# Reshaping a minibinder against Mini-ribonuclease 3

The target was Mini-ribonuclease 3 from Eubacteriales, possibly a single domain of the protein. Its binding site spanned helices and adjoining loops, with tyrosines and aliphatic side chains set among charged residues.

Target sequence: MEACVSGWNQALHLKARDAGEYSPLALAYLGDAVYELAIREMVMNRGNVQVNKMHKQTAGLVKAQAQAGFYRLIEESLTEDEKAVYRRGRNAKSASMAKNATVHDYRMATGFEALIGYLYLTGQFARMAELLGEGLRKMGEIS

Starting 64-residue binder: SISRAQFEAIASRLVGRWVERQREMARDVGIPPSDEAFEREIQDAGRELLDEFLRLFDEAQAAQ

Structure prediction before any mutation:
């Protein structure tokens, strides 16, 4: 993954930016795609599944409830800086919507996506892979 | 290179898809499509995100 992403950045002439230049919504925007890419690759690697079954497996792991659950499983492994990025993403939406437990899962999903986007943009690919692996293992999706 | 108008058109489409993704994720946790406060929040978030991308584009162009 690191070699592939490094080649991508070089080929597209992407330049590193200070992560502070991006809003938490921009981090979540990117993290949504990065997380789904990792999930799709994992689902495809299982082999011997029909496309419609792969679609269902992917959808079940990228929905808001699944992302909120993922965060809960890895939360204790996060540094304070990583938790701060998560909180920025979680709190990027208006607090007026925080009355319902299901709205809480939606906001947690945004925070989780912001964390993933942050790790990707700052080149912390090994750390991102470590956290994704921990969460997927704890969910029983990989060994 | 691309023009600002071309960039804005692309960025608007990507933000639009992201907004629809947010509606989908909200439905998954039981936020109804008729929730006007949520809809306003997501539209506002989409506008903020697009404005940020356009600002970043303009800054990148000025640095060249």
């Amino acid at each position: 993954m690191e070699a592939c992403v490094s080649g991508w950045n070089q080929a597209l002439h992407l330049k590193a930016r200070d992560a502070g230049e991006y809003s938490p919504l921009a981090l979540a925007y990117l993290g949504d795609a990065v997380y789904e890419l990792a999930i799709r690759e994992m689902v495809m690697n299982r082999g011997n599944v029909q496309v419609n079954k792969m679609h269902k497996q992917t959808a079940g792991l990228v929905k808001a409830q699944a992302q909120a659950g993922f965060y809960r499983l890895i939360e204790e492994s996060l540094t304070e800086d990583e938790k701060a990025v998560y909180r920025r993403g979680r709190n990027a939406k208006s607090a007026s919507m925080a009355k319902n437990a299901t709205v809480h899962d939606y906001r947690m999903a945004t925070g989780f996506e912001a964390l993933i986007g942050y790790l990707y943009l700052t080149g912390q690919f090994a750390r991102m892979a470590e956290l994704l692996g921990e969460g997927l293992r704890k969910m029983g999706e990989i060994s | 290179s691309i023009s600002r108008a071309q960039f804005e058109a692309i960025a608007s489409r990507l933000v639009g898809r992201w907004v629809e993704r947010q509606r989908e994720m909200a439905r998954d946790v039981g936020i109804p499509p008729s929730d006007e406060a949520f809809e306003r929040e997501i539209q506002d978030a989409g506008r903020e995100l697009l404005d940020e991308f356009l600002r970043l584009f303009d800054e990148a162009q000025a640095a060249q």

All structures and outcomes here were computed, and none was measured.

The binder began with two helices against the site. Its W18, L49 and F53 gathered around target Y29, its M25 and F38 met target Y106, and its R21 paired with target D32. Every replacement below refers to the binder.

## 1. A45K + F53M

A45K + F53M was a probable large impairment. In helix 2, binder A45 had grazed target L25, while F53 had rested on target Y29. The variant could not be placed reliably, leaving the cause open. The starting sequence remained the working design.

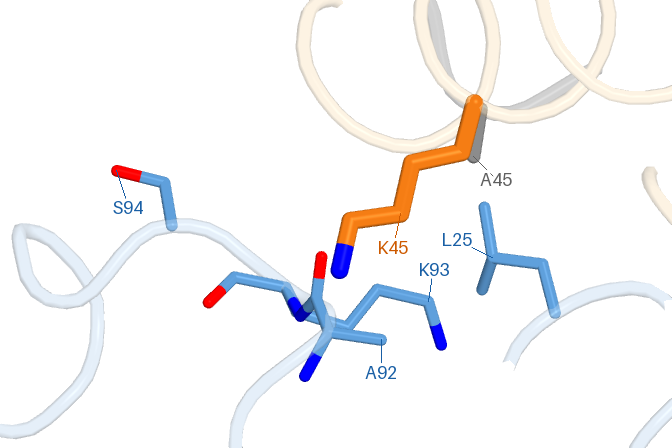
A45K overlaid on the earlier pose, with the old side chain gray, the new one orange, and target L25, A92, K93 and S94 blue. The close-ups each come from a single predicted structure, whose polar contacts are dashed; the text follows the consensus of the predictions, so the two can differ.

## 2. F38L + F53A

Introduced into the binder, F38L + F53A gave a severely compromised predicted affinity. The two rings had covered target M97, Y106 and Y29. No dependable pose emerged, perhaps because smaller side chains left both patches underfilled.

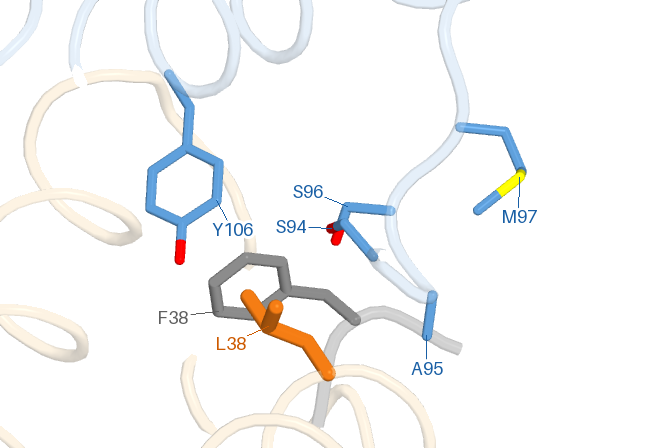
F38L near target S94, M97 and Y106.

## 3. A45K

With A45K alone, binding was expected to increase over the working design. The lysine laid its hydrocarbon stem against target L25 and hydrogen-bonded to the backbone of target A92, beyond alanine's reach. This pointed to F53M as the liability in design 1. A45K was carried forward.

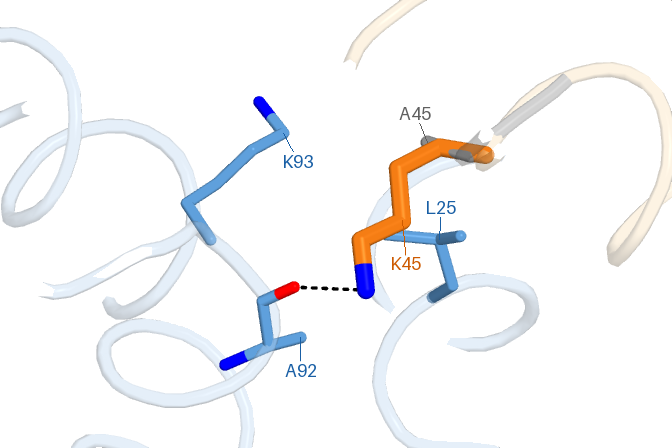
A45K beside target L25, A92 and K93.

## 4. R21F + A60V

R21F + A60V seemed to diminish modelled affinity sharply, and the pose was uncertain. In helix 1, binder R21 had made a salt bridge to target D32 and a hydrogen bond to the target V62 backbone, both impossible for phenylalanine. Binder A60 had bonded to target K15 through its own backbone.

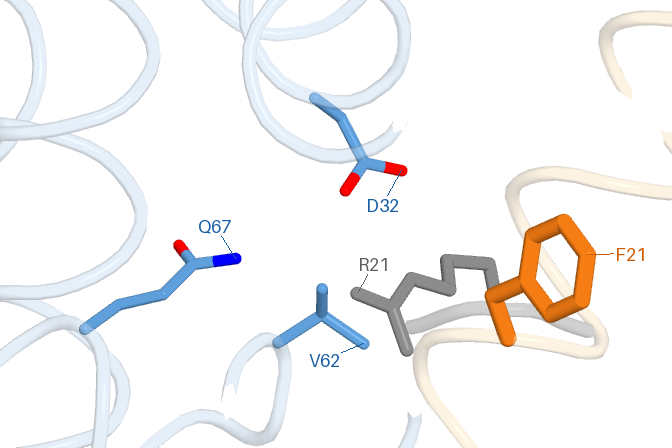
R21F overlaid on the earlier pose, near target D32, V62 and Q67.

## 5. A26G + L49I

The computed outcome of A26G + L49I was a strongly destabilized complex, with no trustworthy geometry. Binder A26 had touched target Y106, and binder L49 had lain against target A26 and Y29. Glycine and β-branched isoleucine may have disturbed both the helices and their packing.

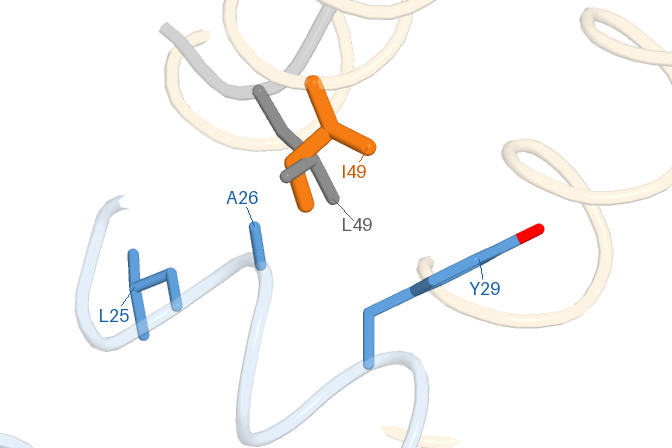
L49I beside target L25, A26 and Y29.

## 6. K45R

K45R was a probable wash. Arginine kept lysine's contacts, reached target K93 and hydrogen-bonded to target Y106 and T110. It also approached the positive charge of target R107, which may have cancelled those gains. The working design kept K45.

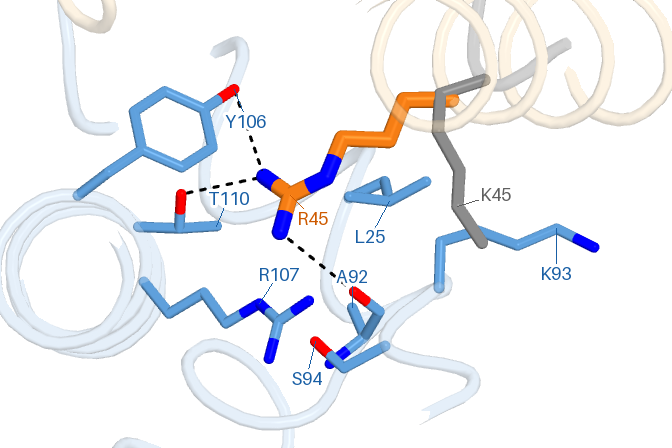
K45R among target L25, A92, Y106, R107 and T110.

## 7. F38T + F53V

F38T + F53V gave a far lower predicted affinity. No convincing pose remained. As in design 2, the rings facing target M97, Y106 and Y29 were gone, and short, branched substitutes probably could not span the gaps.

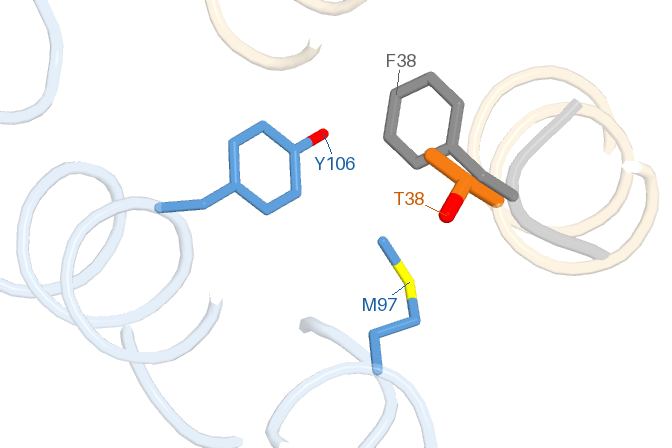
F38T overlaid on the earlier pose, near target M97 and Y106.

## 8. E52L + A60I

With E52L + A60I, binding was expected to fall far below the working design. Binder E52 had hydrogen-bonded to both the side chain and backbone of target S23, which leucine's side chain could not do. Isoleucine added bulk near target K15, but the new contacts were unresolved.

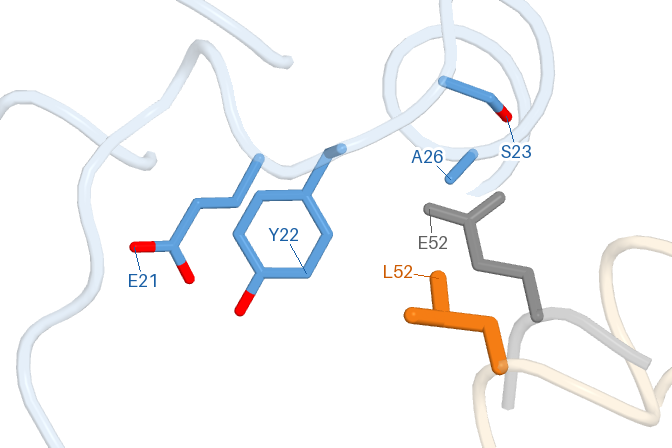
E52L near target Y22, S23 and A26.

## 9. Q22W + M25V

Q22W + M25V appeared to cut computed affinity heavily. Binder Q22 had hydrogen-bonded to target K93, while M25 had reached target A64 and Y106. Tryptophan may have crowded the site, or valine fallen short; the pose was too doubtful to tell.

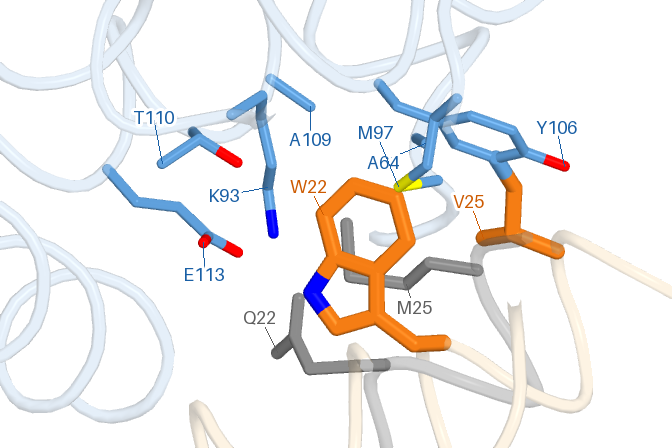
Q22W + M25V near target A64, K93, Y106 and E113.

## 10. D28Q + E41W

D28Q + E41W greatly destabilized the modelled complex, leaving its arrangement unclear. Binder D28 had leaned on target K63, and E41 had hydrogen-bonded to target S94. Removing two acids probably suited these lysine-bearing loops poorly.

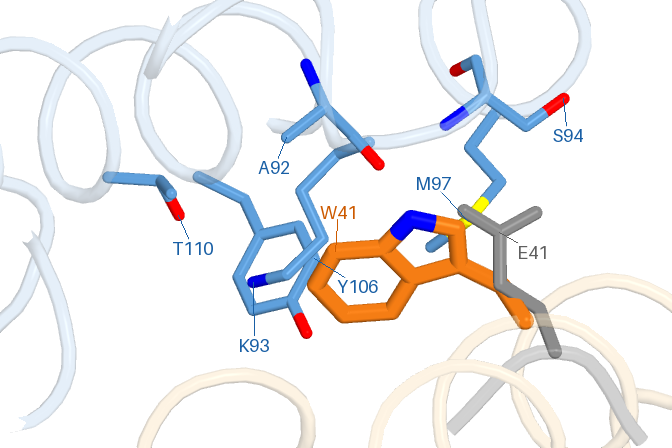
E41W overlaid on the earlier pose, near target K93, S94 and M97.

## 11. I31V + L56Y

I31V + L56Y was a probable improvement. Binder Y56 preserved leucine's packing against target R17 and Y22 and added a hydrogen bond to the target E21 backbone, a plausible source of the gain. In the binder's loop, V31 only brushed target V103, where isoleucine had engaged target V103 and Y106. Both replacements entered the working design, their effects unseparated.

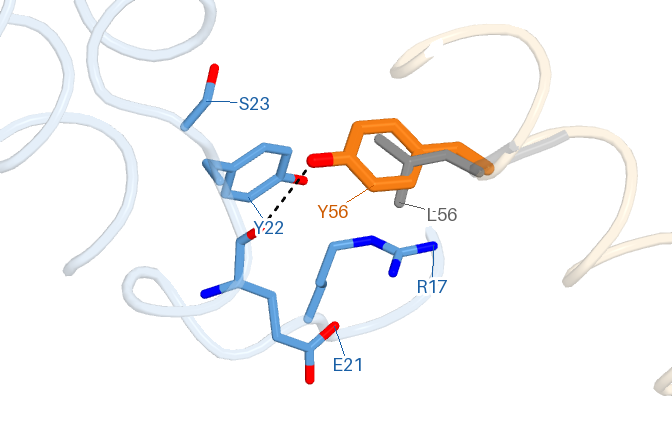
L56Y beside target R17, E21 and Y22.

## 12. V29L + Y56Q

Once introduced, V29L + Y56Q left predicted affinity badly compromised and the pose undetermined. Binder V29 had fitted against target T102 and Y106, where leucine may have been too large. Glutamine also removed the ring lying on target R17 and Y22.

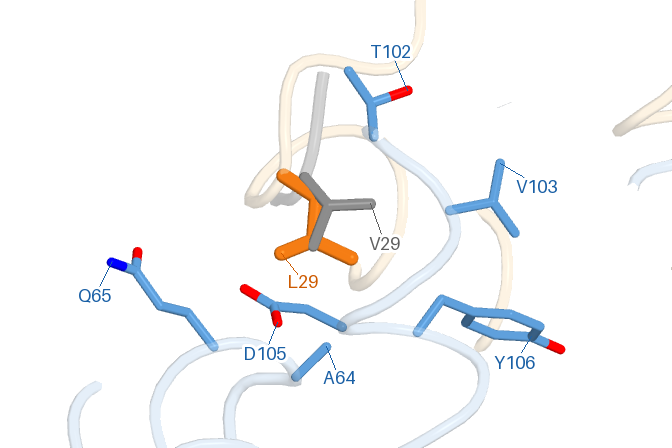
V29L among target A64, Q65, T102 and Y106.

## 13. R21K + D28A

For R21K + D28A, binding was expected to decrease steeply, and no reliable placement was found. Lysine kept the charge but perhaps could not bridge target D32 and V62 as arginine's broad tip had. Alanine could also have cost the contact with target K63.

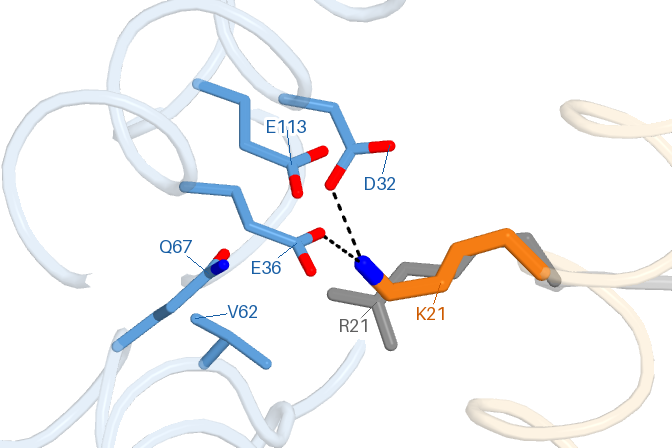
R21K near target D32, E36 and V62.

## 14. D28E + S34D

D28E + S34D seemed to enhance predicted affinity. Binder E28 stayed against target K63 and gained a hydrogen bond to the target A64 backbone, plausibly through its extra methylene. Binder loop position 34 made no lasting contact before or after, though an indirect contribution remained possible. Both were carried forward.

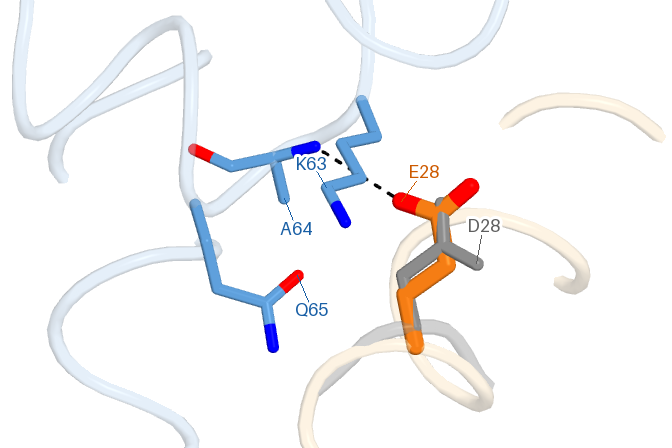
D28E beside target K63, A64 and Q65.

## 15. F38M + E48S

The outcome of F38M + E48S was a more stable computed complex. Binder position 38 traded target M97 for V103 while keeping target Y106, and position 48 remained marginal. Binder M25 also gained target A109 and E113, suggesting that the interface had settled more closely. Both replacements joined the working design.

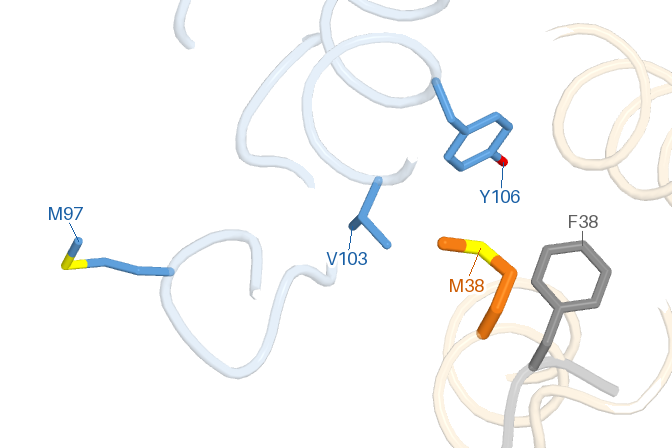
F38M among target M97, V103 and Y106.

## 16. M25K + F53Y

M25K + F53Y was a probable major impairment. Binder K25 formed salt bridges with target D32 and E113 but gave up target A109, and binder R21 lost its bond to target V62. Binder Y53 scarcely reached target Y29. The cost of burying a charge, poorer ring packing, or both may have outweighed the new bridges.

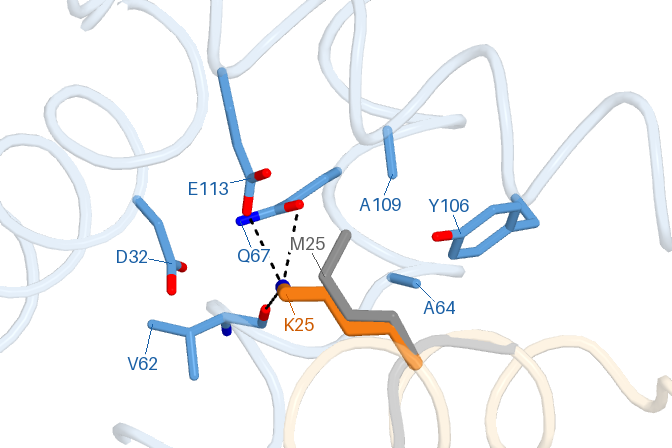
M25K among target D32, A64, Q67, Y106 and E113.

## 17. V29P + D35N

V29P + D35N gave a much weaker modelled affinity. Proline, a poor fit within helices, retained none of valine's packing against target A64, Q65, T102, D105 and Y106. Neutral asparagine lost the salt bridge to target K99. Either loss could have mattered.

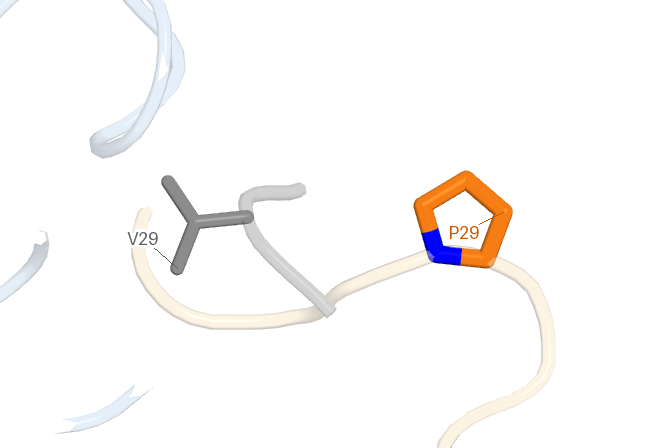
V29P with the old binder overlaid on the new pose and no target residue near enough to draw.

## 18. E28D + F53A

With E28D + F53A, binding was expected to drop far below the working design. Aspartate lost the bond to target A64, and alanine no longer reached target Y29. Earlier working designs had tolerated D28, making F53A the likelier, though unproven, main cause.

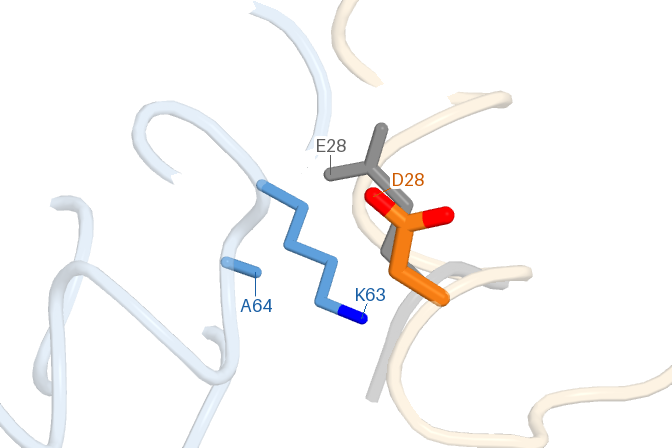
E28D beside target K63 and A64.

## 19. V29A + K45A

V29A + K45A seemed to diminish predicted affinity greatly. Binder A29 kept only target Y106 of valine's partners. Binder A45 merely skimmed target L25, losing target K93 and the hydrogen bond to target Y106. Alanine was probably too short at one or both positions, and neither replacement was kept.

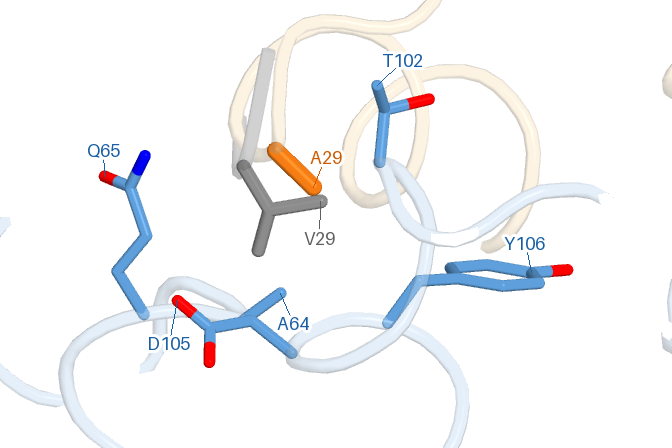
V29A among target A64, Q65, T102, D105 and Y106.

## The resulting binder

Design 15 was the best overall, predicted to bind far better than the start and with a confidently modelled interface. It carried D28E + I31V + S34D + F38M + A45K + E48S + L56Y.

Final sequence: SISRAQFEAIASRLVGRWVERQREMAREVGVPPDDEAMEREIQDKGRSLLDEFLRYFDEAQAAQ

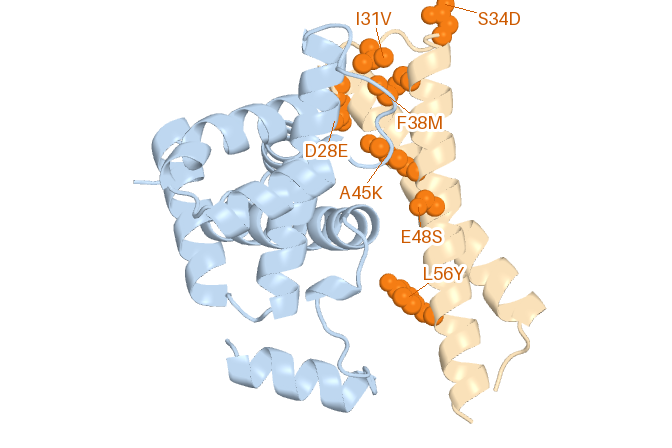
The final complex, with the target pale blue, the binder pale orange and the replaced side chains as orange spheres.

## What the target wanted

The predictions favored hydrophobic cover over two target tyrosines. Binder W18, L49 and F53 surrounded target Y29, while binder M25, A26, V29 and M38 enclosed target Y106. Every design replacing binder F53 fared far worse, although each carried a second replacement.

They also favored polar side chains able to reach the target's backbone: binder R21 to target V62, alongside its salt bridge to target D32, binder E28 to target A64, binder E52 to target S23, and binder Y56 to target E21. Binder position 45 suited a long, positive side chain lying along target L25. Lysine there was the only gain isolated to one replacement, and arginine did about as well. The binder's acidic D35, E41 and E59 complemented target K99, R107 and R17, respectively.

With the caution that paired replacements shared the blame, the predictions argued against small substitutes at binder positions 29, 38 and 53, glycine or proline in helix 1, a charge at position 25, and loss of the hydrogen-bonding groups at positions 21, 41 and 52.